# Tuning a minibinder against YxaF, swap by swap

The binder covers a mostly helical surface of YxaF, an HTH-type transcriptional regulator from Amycolatopsis. Aromatic and aliphatic side chains lie there among acidic and polar ones, next to a loop containing proline, serine and glycine.

Target sequence: MDAQAVAVTEQGRRTRDAIVGTAADLMYTHGVAATSIDKVLKACGAGKSQMYHYFKNKDQLVDAVIGYYLDHILSAQPALDELADWPDFDRWAEQVLDIHRGPSGPVACPLGNVTGELGDDPRIAELLDKAYRTWEGKLARGLHVLRDKGKLRADADPERLAQLAMVCLQGGLQMAHVRRDITPLEDGLRLAIAHLRQHAPTSGDDV

Starting minibinder, 78 residues: MGEAKRKLAELIEEAERYVKERPEIGSFPLRASMLFARQLIRAGREAKSEEEALKLYKKLRKALIKVIDDYERIEARQ

Folding the sequences together gives this model.
Amino acid sequence: MDAQAVAVTEQGRRTRDAIVGTAADLMYTHGVAATSIDKVLKACGAGKSQMYHYFKNKDQLVDAVIGYYLDHILSAQPALDELADWPDFDRWAEQVLDIHRGPSGPVACPLGNVTGELGDDPRIAELLDKAYRTWEGKLARGLHVLRDKGKLRADADPERLAQLAMVCLQGGLQMAHVRRDITPLEDGLRLAIAHLRQHAPTSGDDV
Amino acid sequence: MGEAKRKLAELIEEAERYVKERPEIGSFPLRASMLFARQLIRAGREAKSEEEALKLYKKLRKALIKVIDDYERIEARQ
Repeated sequence: MDAQAVAVTEQGRRTRDAIVGTAADLMYTHGVAATSIDKVLKACGAGKSQMYHYFKNKDQLVDAVIGYYLDHILSAQPALDELADWPDFDRWAEQVLDIHRGPSGPVACPLGNVTGELGDDPRIAELLDKAYRTWEGKLARGLHVLRDKGKLRADADPERLAQLAMVCLQGGLQMAHVRRDITPLEDGLRLAIAHLRQHAPTSGDDV
Repeated sequence: MGEAKRKLAELIEEAERYVKERPEIGSFPLRASMLFARQLIRAGREAKSEEEALKLYKKLRKALIKVIDDYERIEARQ
């Protein structure tokens, strides 16, 4: 099968996705403010009428870019959809670490970049909060599964635990990128999982 | 070998060749999509049934489209 032929069969979706993906790449590299609609159109070969068919203005394009970033983040962590036992959380952590083990070392989180640039805008802050809550929600869903199976204490709060794990993860991501050293991310994930495991039942039940 | 496992094996070979022949770039979207594809390749090699193989085939096909799209956008700017 020719990989290029597979891409061609989705022409209509490809046009909108090309605009969004190009904007996402430019905004990741140069920031949102530095990325004009004209630069995006020039880079992807689209016309203004195509752009305005999908997006009324740059704000709507940025909204789509935030969704694009979240989609890519979650696609690299498929264990989040399969959390059913404690070892699955270790597998999830390994998937996160794999993103940051490439030859270039740890990379900036694209949601973190938008947060730093535009987090003071209340509309963008709401979209970012929704994106982070979507990410947290996948962890919480897995913890609910564990609680339903008796592998998490009945009085544990999955939403609260997922939020705390996300705090550890986001801190680790930021420090790993800034220091060009994956160790803070490893430590943050280890701490998050250790804290979650403290809420497993202790009365003679070992996993 | 059943049809789903055969189609999956062929797709794995193509996807593996595609990602191995391209340098990793410090672009988060491309790194993420390539890693997801690699994870699906690993899972696909361990598929146990025709049903599992078909599910992984569909996921890998979609993931490979995403990798190609991401790479072509980044390469076009160079």

Every structure and binding outcome here is computed, and none is measured. Each design is made from the best one so far, called the incumbent, and compared with it.

## 1. Arg73 to Leu

With Arg73 to Leu, the binder is predicted to hold the target more loosely. Arg73, in the binder's third helix, forms a salt bridge with the target's Asp25, hydrogen-bonds to its Tyr68 and Gly21 backbone, and rests against its Gly21 and Thr22. Leucine offers neither charge nor side-chain hydrogen bonds, which may be why the variant cannot be placed reliably. The starting design remains the incumbent.

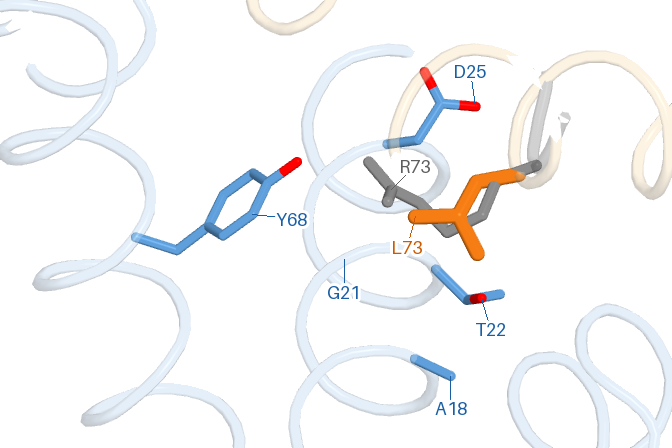
Arg73 to Leu, with the old side chain gray, the new one orange, and target residues including Gly21, Thr22, Asp25 and Tyr68 blue. The close-ups each come from a single predicted structure, whose polar contacts are dashed; some don't hold up in repeat predictions, and the text doesn't count them.

## 2. Arg77 to Leu

The computed result for Arg77 to Leu is tighter binding. One turn further along the third helix, Arg77 only leans on the target's Leu26, with no salt bridge. Leucine keeps that contact and adds the target's Asp25, which the binder's Ile74 now also meets. A compact hydrophobic side chain probably suits this nonpolar contact better. Leu77 is carried forward.

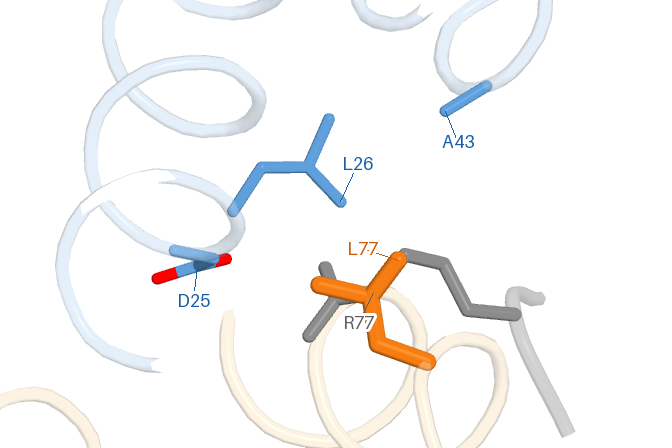
Arg77 to Leu beside the target's Asp25, Leu26 and Ala43.

## 3. Asp70 to Gln

In the model, Asp70 to Gln appears to boost binding greatly. This third-helix position trades a hydrogen bond to the target's His72 for one to its Asp25, and the binder's Arg73 gains a hydrogen bond to target Thr22. In this setting, a longer, neutral amide plausibly helps by reaching an acid that aspartate would repel. Gln70 joins Leu77 in the incumbent.

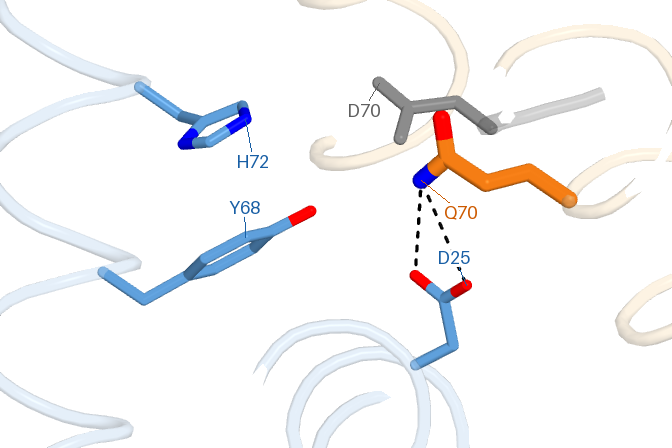
Asp70 to Gln with the target's Asp25, Tyr68 and His72.

## 4. Glu24 to Asp and Gln70 to Asp

In the variant with Glu24 to Asp and Gln70 to Asp, predicted recognition of the target is poorer. Asp24, in the loop before the binder's second helix, preserves glutamate's contacts with target Pro103 and Ser104. Asp70 gives up the target's Asp25 and bonds to its Tyr68 and His72. Undoing the previous gain is the likelier cause, though the swaps are not separated. Neither is kept.

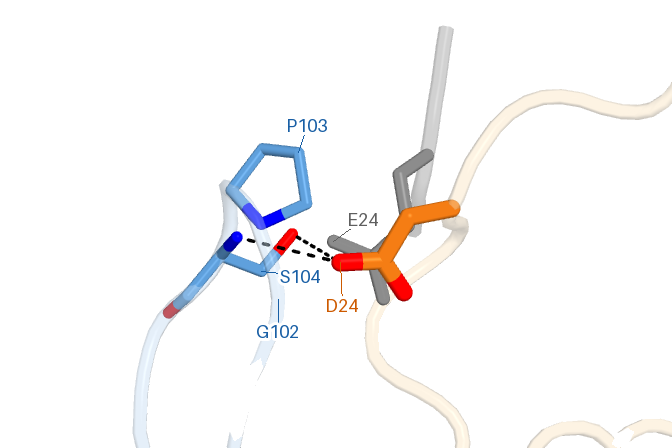
Glu24 to Asp near the target's Gly102, Pro103 and Ser104.

## 5. Pro23 to Glu

Pro23 to Glu on this binder is expected to loosen its hold. The loop proline has no lasting contact with the target, and glutamate only grazes target Pro103. Elsewhere, the binder's Arg73 loses its packing against target Asp25 and Leu26. Removing proline may relax the loop, but the local contacts do not explain the result. The incumbent stands.

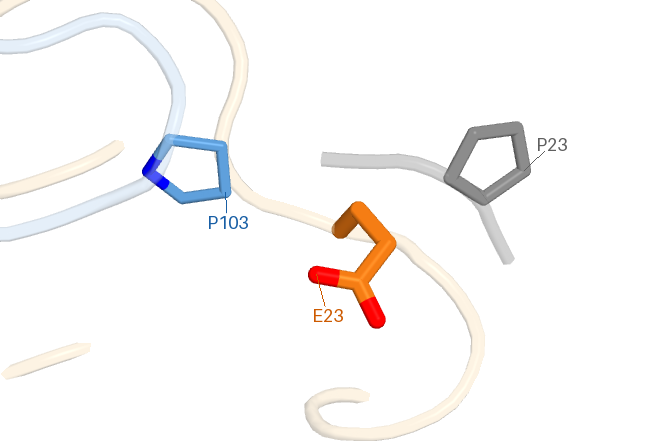
Pro23 to Glu near the target's Pro103, with the old binder laid onto the new pose.

## 6. Ser27 to Met and Arg31 to Met

Computation gives much weaker binding for Ser27 to Met with Arg31 to Met. The binder's loop residue Ser27 merely brushes target Tyr28 and Val107. Arg31, in the second helix, hydrogen-bonds to the backbone of target Ile99 and Gly105 and lies against Val107. The variant has no dependable pose. Methionine's inability to make those bonds is a likely cause, although either swap could contribute. Both are dropped.

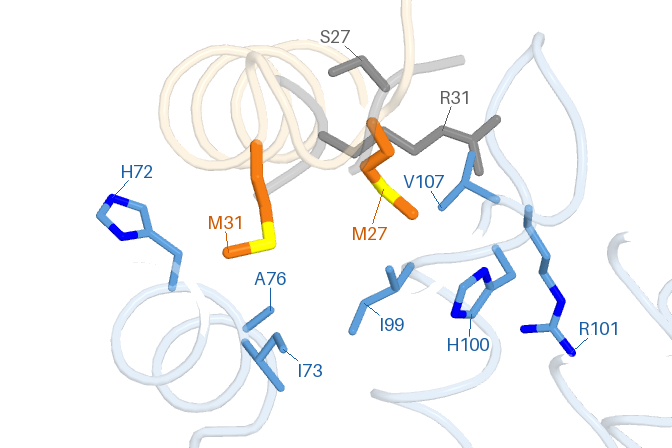
Arg31 to Met and Ser27 to Met, with target residues including Ile99, His100, Arg101 and Val107.

## 7. Glu24 to Tyr

As modelled, Glu24 to Tyr appears to compromise binding severely. The binder's Glu24 sits against target Pro103 and hydrogen-bonds to both the backbone and side chain of target Ser104. With tyrosine, no convincing complex emerges. Since aspartate retains these contacts, a bulky ring may simply fit badly where the two loops meet. Glu24 stays.

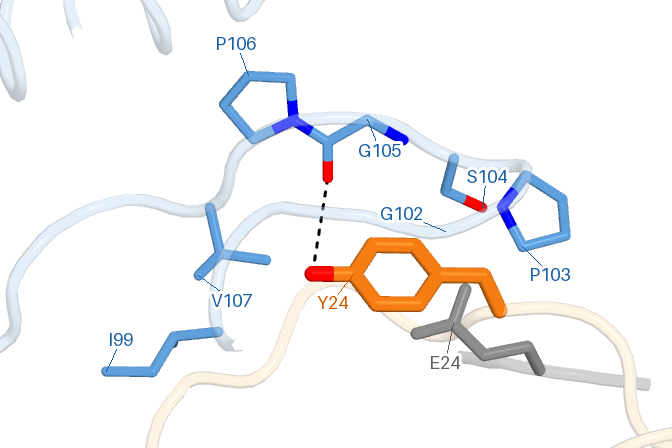
Glu24 to Tyr beside the target loop from Gly102 to Val107.

## 8. Arg31 to Tyr and Arg73 to Gln

With Arg31 to Tyr and Arg73 to Gln, modelled recognition is far poorer. In the incumbent, Arg31 bonds to the target's backbone at Ile99 and Gly105, while Arg73 pairs with target Asp25. Tyrosine cannot reproduce arginine's spread of hydrogen-bond donors, and glutamine cannot form a salt bridge. The variant's placement is uncertain and the loss cannot be apportioned. Both arginines stay.

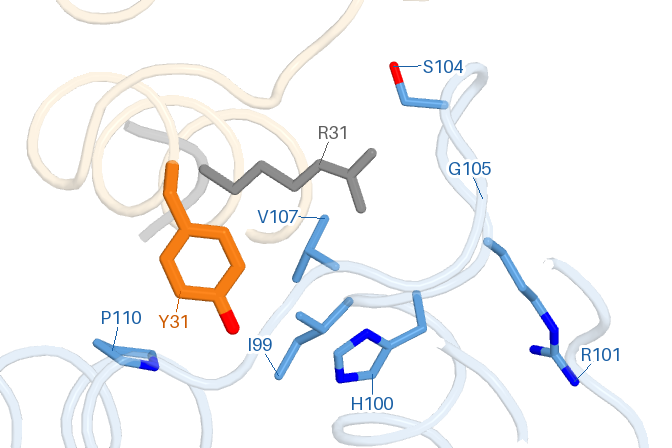
Arg31 to Tyr among target residues including Ile99, Ser104, Gly105 and Val107.

## 9. Phe28 to Ile

Given Phe28 to Ile, the binder is predicted to bind far more loosely. Phe28, early in the second helix, nestles among the target's Tyr28, Ile73, Ile99, Val107 and Pro110, and its backbone hydrogen-bonds to that tyrosine. Isoleucine is also hydrophobic, yet gives no trustworthy pose. This pocket seems to need the reach and flat shape of a ring, and the incumbent keeps Phe28.

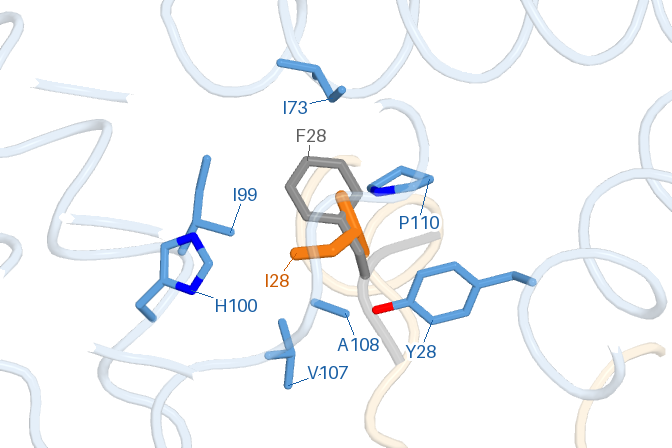
Phe28 to Ile with target residues including Tyr28, Ile73, Ile99, Val107 and Pro110.

## 10. Ile25 to Tyr and Phe28 to Ile

For Ile25 to Tyr with Phe28 to Ile, computed binding is much weaker. The binder's loop residue Ile25 only skims target Ser104, whereas Phe28 occupies the hydrophobic pocket. Again the complex is poorly defined. Ile28 alone is enough for a large loss, so this shows only that Tyr25 does not rescue it. Neither swap is retained.

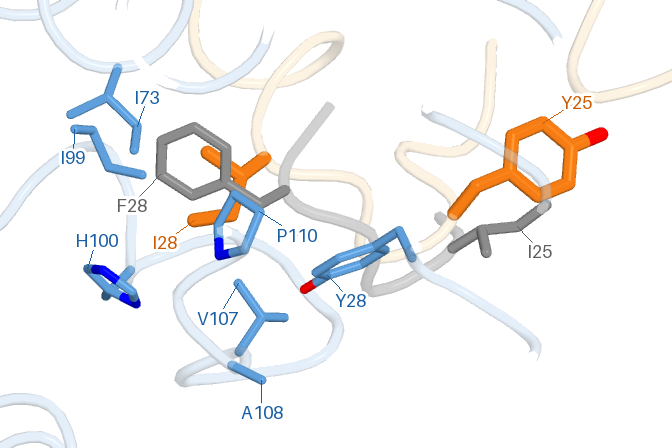
Phe28 to Ile and Ile25 to Tyr, with target residues including Tyr28, Ile73, Ile99 and Pro110.

## 11. Ser27 to Arg and Arg73 to Met

In the prediction, Ser27 to Arg with Arg73 to Met appears to damage binding badly. Ser27 has only glancing contacts, but Arg73 supplies the salt bridge to target Asp25 and a hydrogen bond to target Thr22. No reliable arrangement is found for the variant. Methionine, like leucine, lacks the chemistry for those bonds, and a large residue at 27 might add crowding. The incumbent is unchanged.

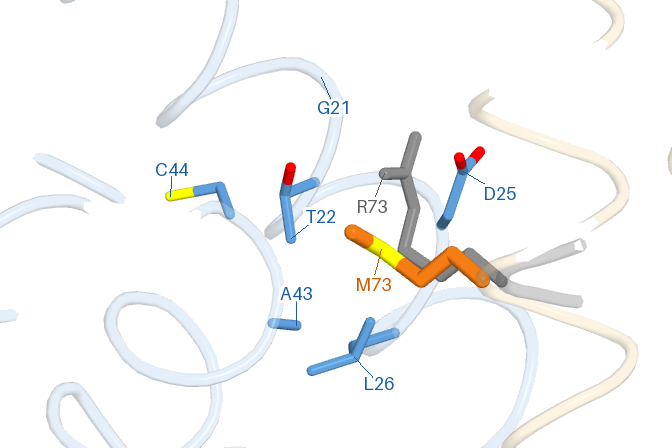
Arg73 to Met near the target's Gly21, Thr22, Asp25 and Leu26, with the variant laid onto the earlier design's pose.

## 12. Gly26 to Pro

In the Gly26 to Pro variant, predicted recognition is about the same. The binder's loop glycine lightly touches target Ser104 and Val107, while proline settles against Ser104. The loop apparently tolerates a more rigid residue here without profiting from it, so the incumbent keeps Gly26.

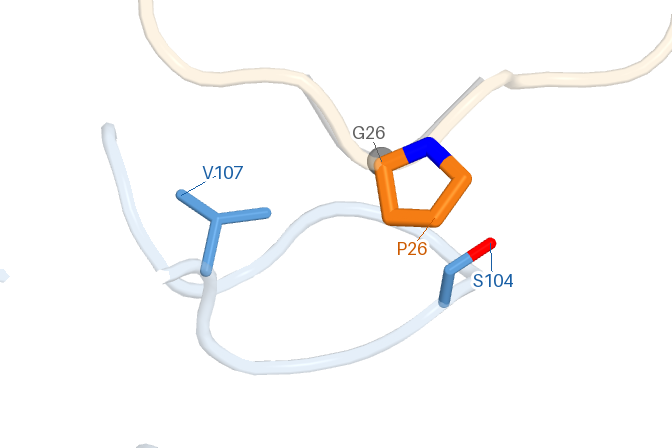
Gly26 to Pro beside the target's Ser104 and Val107.

## 13. Gln70 to Asn and Leu77 to Asn

With Gln70 to Asn and Leu77 to Asn, the binder is expected to hold on far more loosely. The shorter Asn70 bonds to target Tyr68 and His72 instead of Asp25. Leu77 lies against target Leu26, Thr29 and His30, whereas Asn77 just grazes target Ala43. The whole binder shifts, and its Glu24 and Phe28 lose hydrogen bonds. Shorter reach and lost hydrophobic packing may both matter. Both swaps are discarded.

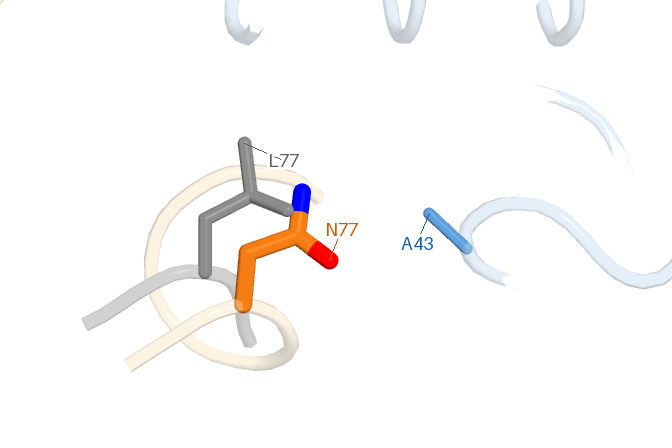
Leu77 to Asn near the target's Ala43, with the old binder laid onto the new pose.

## 14. Pro29 to Gly

The calculation for Pro29 to Gly gives much weaker binding. Pro29, near the start of the binder's second helix, presses on target Tyr28, while glycine only faintly contacts target Asp25, Tyr68 and His72. The neighbouring Phe28 loses its backbone bond to target Tyr28 and its contact with target Ile99. Proline's rigidity probably helps seat the phenylalanine. Pro29 stays.

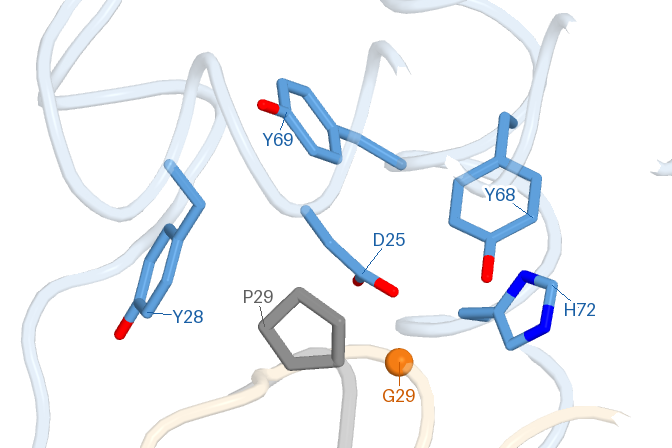
Pro29 to Gly with the target's Asp25, Tyr28, Tyr68, Tyr69 and His72.

## 15. Pro23 to Glu and Leu35 to Ala

Modelled together, Pro23 to Glu and Leu35 to Ala appear to improve binding. Unlike proline, Glu23 now rests on target Pro103. In the second helix, Ala35 keeps leucine's contact with target Ile99 and adds Asp98. The binder's Pro29 gains contacts with target Tyr68 and His72, although its Phe28 loses the backbone bond to target Tyr28.

Glu23 alone is unfavorable in design 5, so alanine makes the difference, perhaps by letting the helix settle closer. Whether it would help without Glu23 is untested. Both swaps are carried forward.

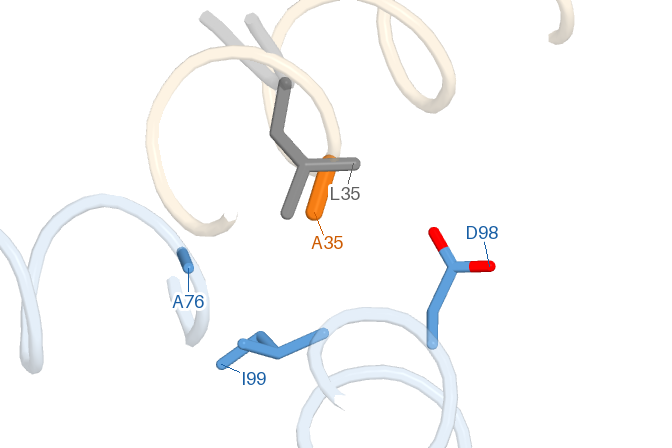
Leu35 to Ala beside the target's Ala76, Asp98 and Ile99.

## 16. Gln70 to Asp

In the Gln70 to Asp variant, computed recognition is essentially unchanged. In this incumbent, Gln70 no longer bonds to target Asp25 and only brushes target Tyr68 and His72, while aspartate hydrogen-bonds to His72. Glutamine's advantage in design 3 thus seems to depend on how the rest of the binder sits. Gln70 is retained.

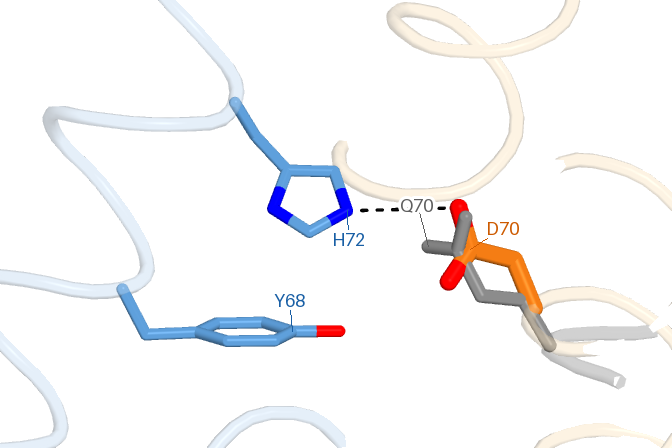
Gln70 to Asp with the target's Tyr68 and His72.

## 17. Arg31 to Thr

Arg31 to Thr on this binder is predicted to loosen binding greatly. The binder's Arg31 now hydrogen-bonds to the target's backbone at Ile99, His100, Arg101 and Gly105, and also to its Ser104. With threonine, no credible pose is found, presumably because it is too short to span that network. Arg31 stays.

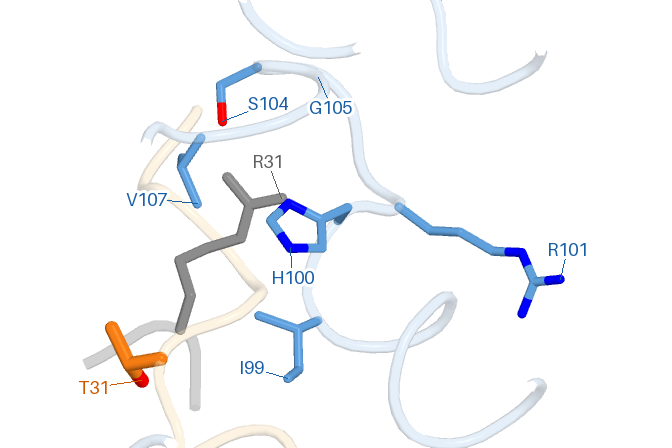
Arg31 to Thr near the target's Ile99, His100, Arg101, Ser104 and Gly105, with the variant laid onto the earlier design's pose.

## The resulting binder

The best overall is design 15, which is predicted to bind far more tightly than the start and has a confidently modelled interface. It carries Pro23 to Glu, Leu35 to Ala, Asp70 to Gln and Arg77 to Leu.

Final sequence: MGEAKRKLAELIEEAERYVKEREEIGSFPLRASMAFARQLIRAGREAKSEEEALKLYKKLRKALIKVIDQYERIEALQ

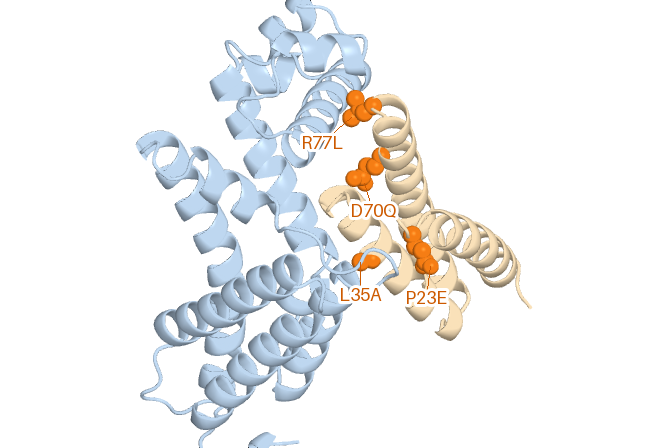
The whole final complex, with the target pale blue, the binder pale orange, and side chains that differ from the start as orange spheres.

## What YxaF wants from a binder

The predictions favor three anchors on the binder. Phe28 places an aromatic ring in the target's hydrophobic pocket, apparently braced by Pro29. Arg31 donates hydrogen bonds to the target's backbone between Ile99 and Gly105. Arg73 brings a positive charge to the target's Asp25.

Around these anchors, they favor an acidic residue at binder position 24 facing target Ser104, leucine at 77 against target Leu26, and a small alanine at 35, at least alongside Glu23. In the final model, the binder's Arg38 and Arg42 also form salt bridges with target Asp98, though no swap tests them. Glutamine at binder position 70 helps where it reaches target Asp25, and position 26 tolerates proline.

The predictions disfavor replacing either anchoring arginine, trading the ring at 28 for isoleucine, and putting glycine at 29 or tyrosine at 24. They also count against short asparagines at 70 and 77 together. Because a swap's value can change with the rest of the interface, it is worth checking again whenever the incumbent changes.